Side-chain replacements in a minibinder against Candida glabrata holo-[acyl-carrier-protein] synthase

The binder covered a surface made of a largely nonpolar, proline-containing loop and neighboring helices bearing arginine and lysine. This surface belongs to the target, the mitochondrial holo-[acyl-carrier-protein] synthase of Candida glabrata. All structures and binding outcomes described here were computed, not measured.

Target sequence: MSVLGVGCDVVHLPRMHRLLTKYDAGSRGFQRVVSKFMHPTERIALGVDGASLSAGQIRYIAGTWALKEAALKALHCAAPLHTVLPPAMFIYTKLLYRQRRSNGVPQLLLDNEALRLDQLQFLRQAKFLSTLSHDNEYLVAYTTLIDTKNLV

Starting binder, 87 residues: SLKTMIMKYAPVEEDGKLYLKIRVIITNKKTGEVTTININVEVRDIWEAQRILNEVFEAVFDALGDDIDMSDVEVENLTEAEIKDFN

Predicted starting complex, target first:
Amino acid sequence: MSVLGVGCDVVHLPRMHRLLTKYDAGSRGFQRVVSKFMHPTERIALGVDGASLSAGQIRYIAGTWALKEAALKALHCAAPLHTVLPPAMFIYTKLLYRQRRSNGVPQLLLDNEALRLDQLQFLRQAKFLSTLSHDNEYLVAYTTLIDTKNLV
Amino acid sequence: SLKTMIMKYAPVEEDGKLYLKIRVIITNKKTGEVTTININVEVRDIWEAQRILNEVFEAVFDALGDDIDMSDVEVENLTEAEIKDFN
């Protein structure tokens, strides 16, 4: 098992809170903010049903942002020399999506439709191993992109 | 579902310099109107090409996001004719 890339990202939760509460949670302004980085399945799973977000919803969004920033850094580590990746917004909203494993560990997955792009062929035998942690005002994401072609 | 999943482009090297020479193709989802943004700029390295591409997409979303499906946005290398228009 080979490491192709690593990435981490730190989110200041109060700053994320201010960004996410600038608009009512059901508003067009809020939808534009989360549409820049959340995959459609993540937006559905978020389940906003009112004017305000819960603390859990804010932490979910912040964790998702941190994971995607960390993953983008790992992708740049792993990308072949001279490769321009798809735009960051495409990577965040089309390539990457988060699921919750039954044990609570965040799972960051690669969308197979997006993997058809020539620039992303290096990811066909790769996966992310990711974790989140938070303390006080900070949330940290760490992820490793690993090569799966040698796994039995 | 979407041909916008095809983003085929590469930076171009000319006379020892590196360029981002791309066409960004945007379709209005309500009217079907197609808008094309042509970009032909010298870049210092692949990272600058990446940054410019990212900024263009964010600008398109900020300006037109309500009228377009960003997953339908296409990026291609400029043709020879389009490149000559910049020279």

Each mutant was built from and compared with the parent sequence, meaning the best design up to that point.

The first mutant changed binder Leu53 to Tyr and Phe61 to Trp, both in the first helix. Leu53 had rested on target Pro87, and Phe61 against target Arg32, Ser35, Lys36 and Met89. Predicted affinity was far lower, and no reliable complex emerged. Either larger side chain may have crowded the interface.

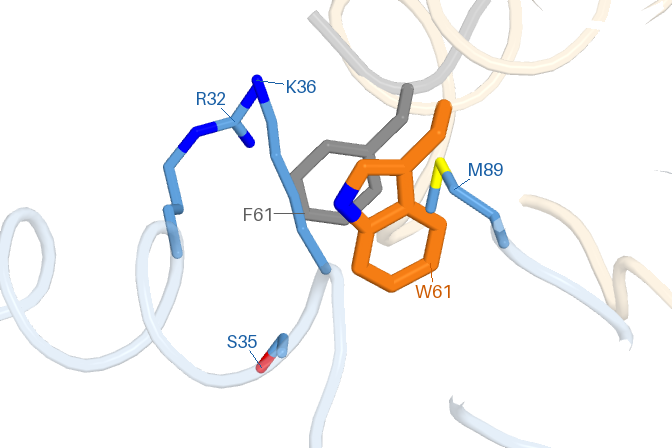
Phe61 to Trp beside target Arg32, Ser35, Lys36 and Met89, with the old side chain gray, the new one orange and target residues blue. Throughout, dashed lines are the polar contacts of just the one model drawn; the text follows the consensus of the predictions, so the two can differ.

Next, Phe61 to Glu was paired with Asp66 to Tyr, at a loop residue that had formed salt bridges with target Arg28 and Arg32. The pair was predicted to be severely damaging. The binder had no dependable placement, perhaps because glutamate, even near basic residues, could not make up for a lost ring and lost salt bridges.

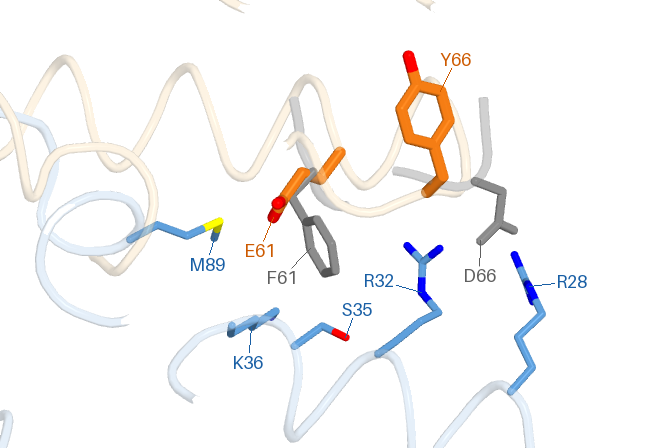
Phe61 to Glu and Asp66 to Tyr, overlaid on the parent pose near target Arg28, Arg32 and Lys36.

Ala49 to Ser and Leu53 to Val altered helix residues that had grazed target Val84 and leaned on target Pro87, respectively. Predicted affinity decreased sharply, leaving the binding mode uncertain. Added polarity or a shorter side chain plausibly suited this nonpolar loop poorly.

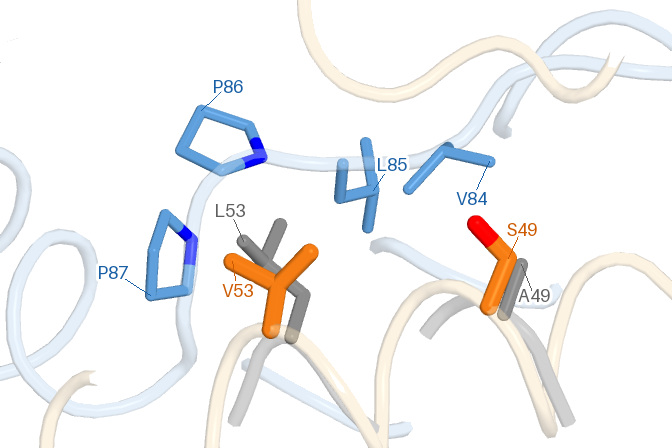
Ala49 to Ser and Leu53 to Val, overlaid on the parent pose near target Val84 through Pro87.

Gln50 to Asn came with Phe61 to Met. From the binder helix, Gln50 had touched target His76, Val84 and Leu85 and hydrogen bonded to the target backbone at Leu85 and Pro86. The mutant was far inferior by the score and could not be placed confidently. Losing the flat ring was a possible cause, though the replacements were not separated.

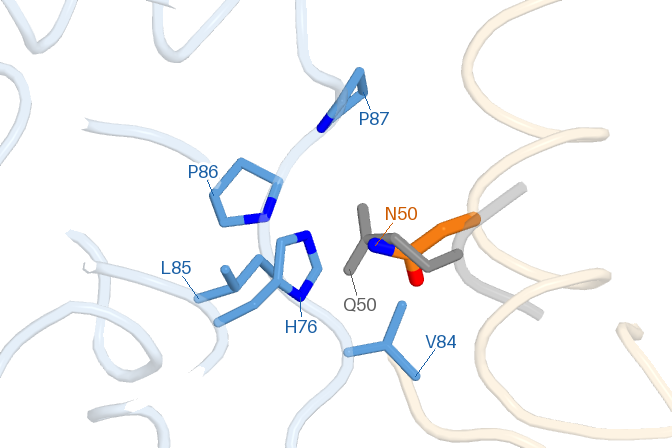
Gln50 to Asn near target His76 and Val84 through Pro87.

Gln50 to Glu and Asn54 to Tyr replaced two amides that bonded to the target backbone, Asn54 doing so at Ala88. Predicted affinity was much lower, with no convincing complex. A charged glutamate side chain cannot donate a hydrogen bond, and tyrosine may have been too large for the asparagine's space.

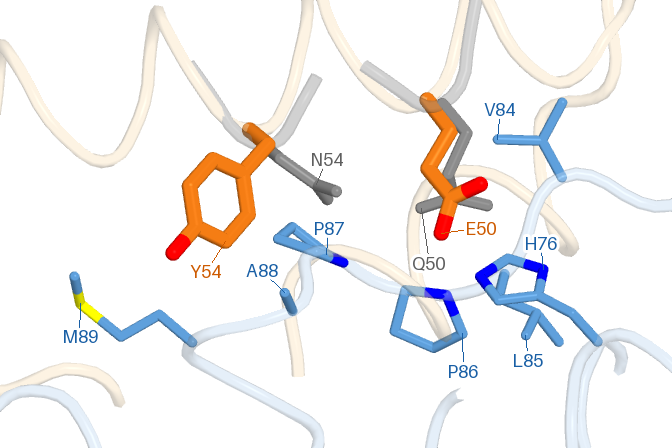
Gln50 to Glu and Asn54 to Tyr, overlaid on the parent pose near target Leu85, Pro86 and Ala88.

Another mutant combined Glu58 to Asp with Phe61 to Gln. Glu58, a helical turn from Phe61, had formed a salt bridge with target Lys36 and touched target Met89. Predicted affinity decreased greatly and the pose was unresolved. The shorter acid may have fallen short of the lysine, or glutamine may have packed less well than the ring.

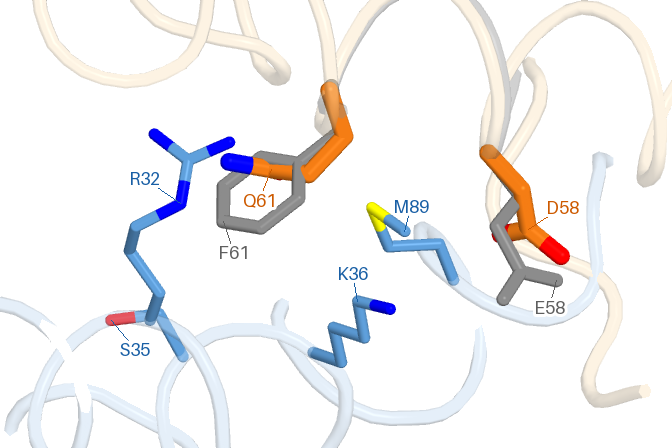
Glu58 to Asp and Phe61 to Gln, overlaid on the parent pose near target Lys36 and Met89.

Met7 to Arg accompanied Asn54 to Phe. Met7, on the binder's first strand, had contacted target Pro87, Phe90 and Leu117, with a backbone hydrogen bond to target Gln119. The combination was predicted to be highly damaging, and gave no trustworthy structure. As with tyrosine, a ring at position 54 might have been too bulky.

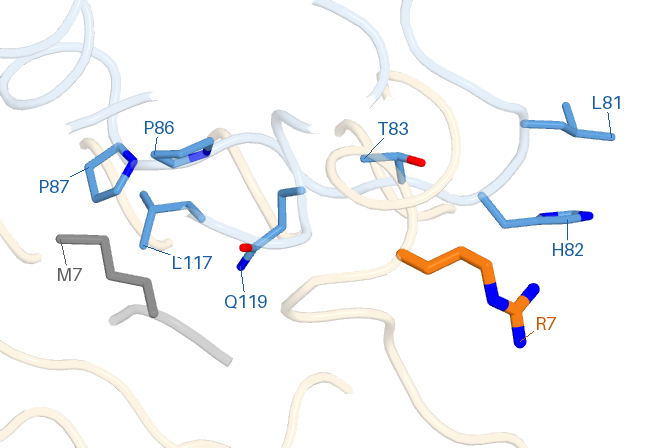
Met7 to Arg, overlaid on the parent pose near target Pro87, Leu117 and Gln119.

Met7 to Gln was then joined by Ser1 to Thr, at a terminal residue that had only brushed target Glu113. These were predicted to be tolerated, with no real gain, and were not kept. Neither new residue held a steady target contact, while binder Tyr9 exchanged its hydrogen bond to target Leu85 for packing against target Leu85 and Pro86. The methionine's contacts thus appeared dispensable.

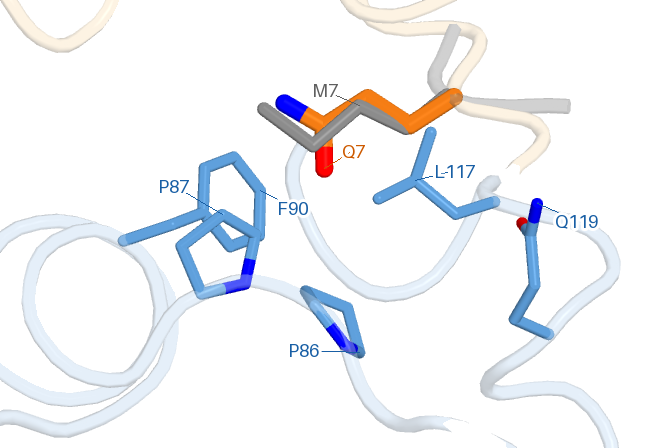
Met7 to Gln near target Pro87, Phe90, Leu117 and Gln119.

Met7 to Asn and Phe61 to Gln put amides where nonpolar side chains had met target Phe90 and Met89, respectively. Predicted affinity was far lower, without a settled binding mode. Since position 7 had accepted a similar amide, the loss of Phe61 seemed the likelier cause.

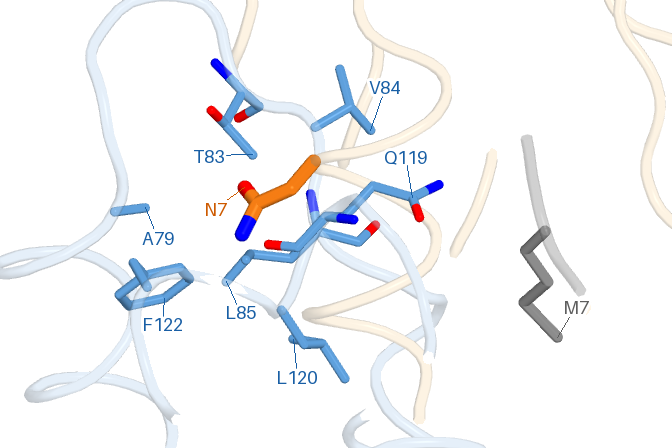
Met7 to Asn, overlaid on the parent pose near target Val84, Leu85 and Gln119.

Leu53 to Ile and Phe61 to Leu reshaped the side chains facing target Pro87 and Met89. By the score, this mutant was greatly inferior, and its placement was unreliable. Both positions stayed hydrophobic, suggesting that shape mattered at one or both.

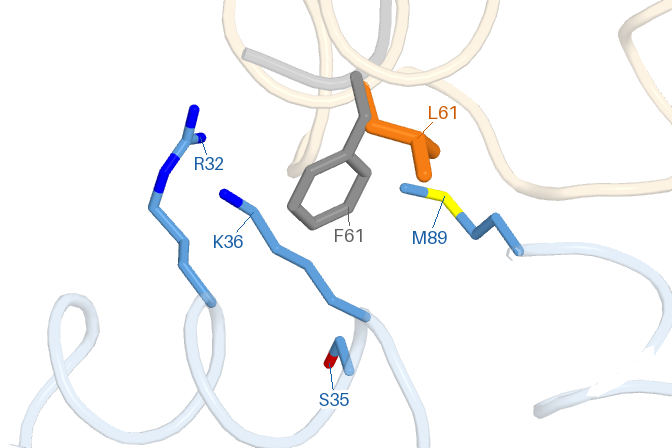
Phe61 to Leu, overlaid on the parent pose near target Arg32, Lys36 and Met89.

Gln50 to Trp and Glu58 to Gln changed the binder's partners for the target's Leu85 backbone and Lys36 side chain. Predicted affinity decreased steeply, and no clear complex formed in the model. The indole may have crowded the loop, while a neutral amide could not keep the salt bridge.

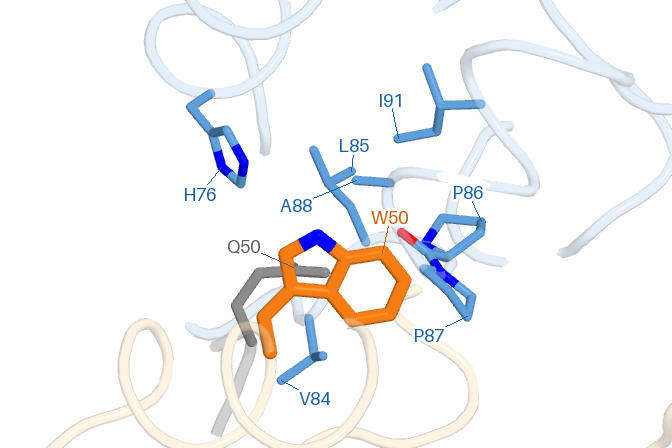
Gln50 to Trp, overlaid on the parent pose near target His76, Val84 and Leu85.

Trp47 to Arg was combined with Asn77 to Ser. Trp47, in the helix, had lain against target His76, whereas Asn77, on the fourth strand, had no stable partner. Predicted affinity was far higher, and this became the parent sequence.

The binder shifted on the target. Arg47 made no lasting contact, and Ser77 just reached target Gln119. Binder Leu2 and Met5 gained target Pro80, Met5 traded target Glu113 for Gln119, and Met7 left target Phe90 and Leu117. The new side chains' own contacts did not explain the gain, which may have come from the repositioning, and neither replacement could be credited alone.

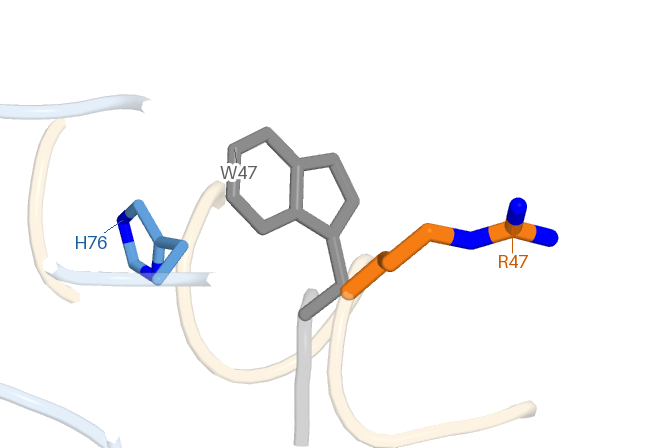
Trp47 to Arg beside target His76.

On this background came Ile46 to Ala and Met70 to Ile. Ile46, in the helix, had covered target His82, Thr83 and Val84. Met70, in a loop, had touched target Met89, Thr93 and Lys94, with a backbone hydrogen bond to that lysine. The pair was predicted to be very damaging, leaving no secure pose. Shorter side chains probably left one or both patches poorly covered.

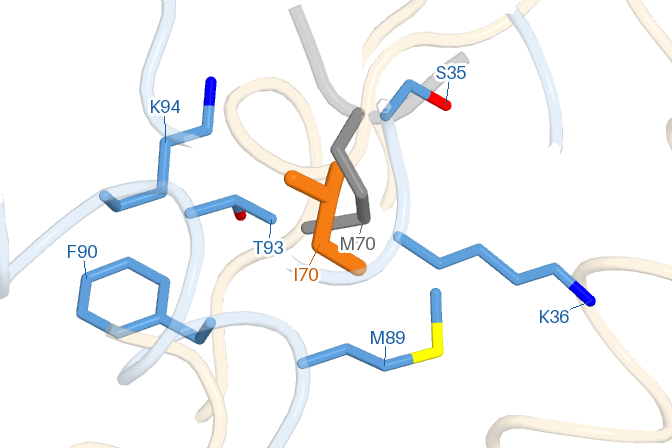
Met70 to Ile, overlaid on the parent pose near target Met89, Thr93 and Lys94.

Leu53 to Pro and Val75 to Asp followed. Leu53 by now spanned target Val84 and Pro87, and Val75, on the fourth strand, met target Phe90. Predicted affinity was much lower and the placement uncertain. Proline could have distorted the helix, and aspartate would have set a charge against an aromatic surface.

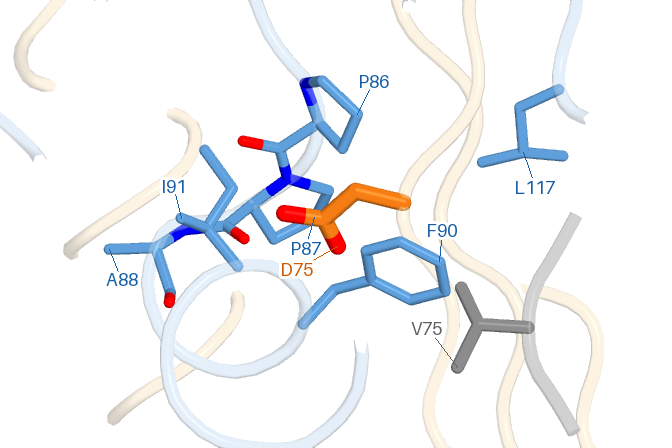
Val75 to Asp, overlaid on the parent pose near target Pro87, Phe90 and Leu117.

Ile68 to Trp and Val73 to Trp changed a loop and a strand residue whose backbones had hydrogen bonded to target Arg32 and Lys94, respectively. The result was far inferior by the score. The binder moved, and neither tryptophan engaged the target steadily. Binder Tyr9 gained packing with target Val84 and Pro86, while Leu2 and Met5 lost their contacts. The added bulk presumably hindered the close approach that backbone bonds require.

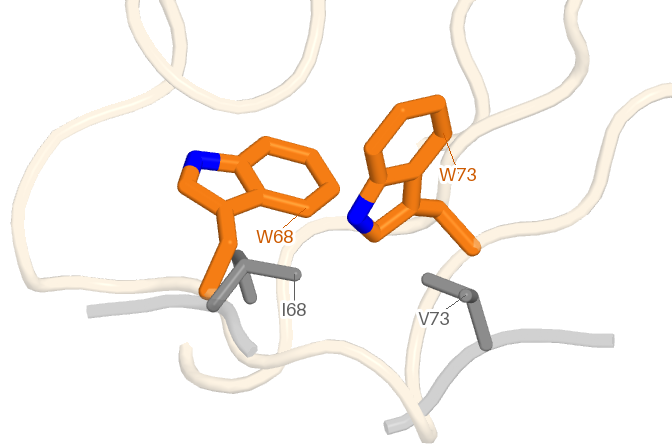
Ile68 to Trp and Val73 to Trp, with no target residue near enough to draw.

Ile22 to Gln was tried with Gln50 to Val. Ile22, on the second strand, had skimmed target Val84 and Gln119, while Gln50 still touched target His76, Val84 and Leu85 and bonded to the Leu85 backbone. Predicted affinity was far lower, with no well-defined complex. Valine's side chain cannot form that bond, and a polar residue at position 22 may have unsettled the binder's own packing.

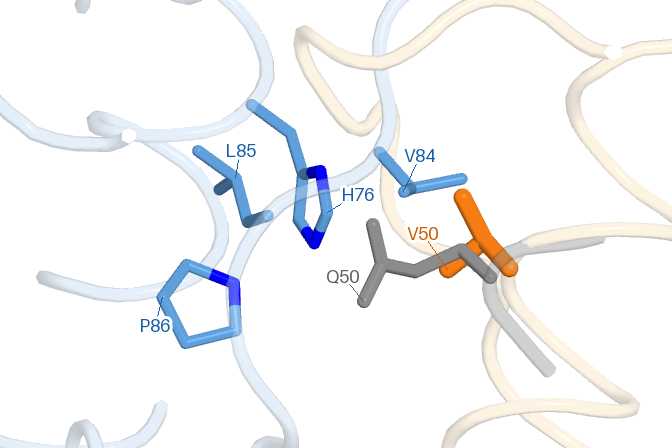
Gln50 to Val, overlaid on the parent pose near target His76, Val84, Leu85 and Pro86.

Leu2 to Tyr and Met5 to Lys replaced two residues near the amino terminus that had touched target Pro80, with Met5 also reaching target Gln119. Predicted affinity increased, and both were carried into the parent sequence. Neither new residue kept a steady target contact. Binder Tyr9 now lay against target Val84 and hydrogen bonded to the backbone of target Val84 and Leu85, giving up a bond from its own backbone to Val84. A salt bridge from binder Lys8 to target Asp118 disappeared, as did a close approach of like charges between binder Lys29 and target Lys94. The benefit was therefore probably indirect.

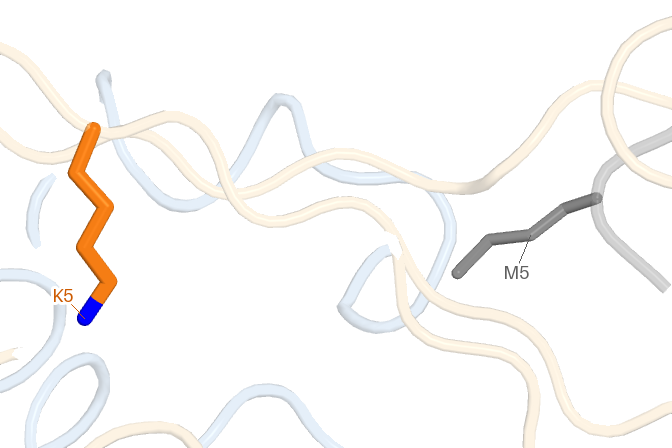
Met5 to Lys, with the old binder overlaid on the new pose and no target residue near enough to draw.

Pro11 to Ala was paired with Gln50 to Asn. Pro11, on the first strand, had rested on target Val84, and Gln50 had touched target His76 and Leu85 and bonded to the latter's backbone. Predicted affinity was essentially unchanged, and the parent sequence was retained. Ala11 only grazed target Val84, but Asn50 kept the backbone bond, which may explain the tolerance. Binder Ala49, Asn54 and Ser77 gained packing against target Val84, Pro87 and Asp118, respectively, perhaps offsetting the loss of the Glu58 salt bridge and of Tyr9's bonds to target Leu85 and Gln119.

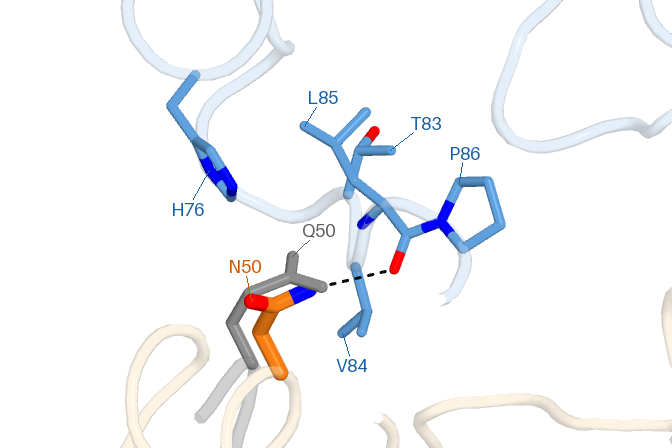
Gln50 to Asn near target His76 and Thr83 through Pro86.

The best design overall carried Leu2 to Tyr, Met5 to Lys, Trp47 to Arg and Asn77 to Ser. Its predicted affinity was far higher than the starting binder's, and its interface was modelled with confidence.

Final binder: SYKTKIMKYAPVEEDGKLYLKIRVIITNKKTGEVTTININVEVRDIREAQRILNEVFEAVFDALGDDIDMSDVEVESLTEAEIKDFN

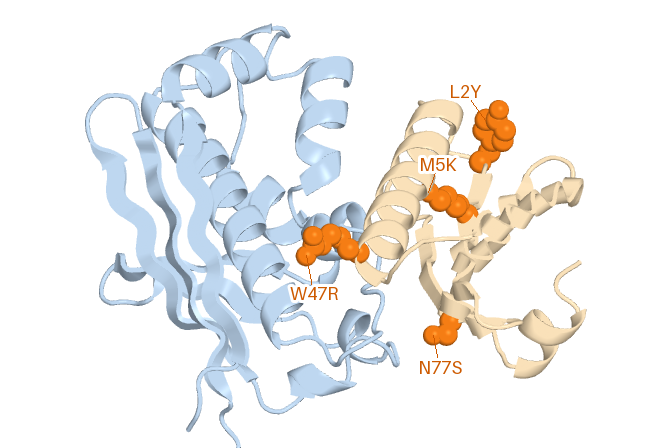
The whole final complex, with the target pale blue, the binder pale orange and side chains that differ from the start as orange spheres.

Against the target loop from His82 to Pro87, the predictions favored nonpolar side chains at binder Ile46, Leu53 and Phe57, with Tyr9 and the amides at positions 50 and 54 bonding to the target backbone. Toward target Arg28, Arg32 and Lys36, they favored the binder's Phe61 ring flanked by the acids Glu58, Asp62 and Asp66. Binder Met70 and Val75 supplied nonpolar cover for target Met89 and Phe90.

Because replacements came in pairs, individual assignments remained tentative. The predictions disfavored every mutant that altered Leu53 or Phe61, as well as those with rings at binder positions 54, 68 or 73, no amide at 50, or a charge at 75. The predicted gains came from changes at the edge of the interface that left its central residues in place.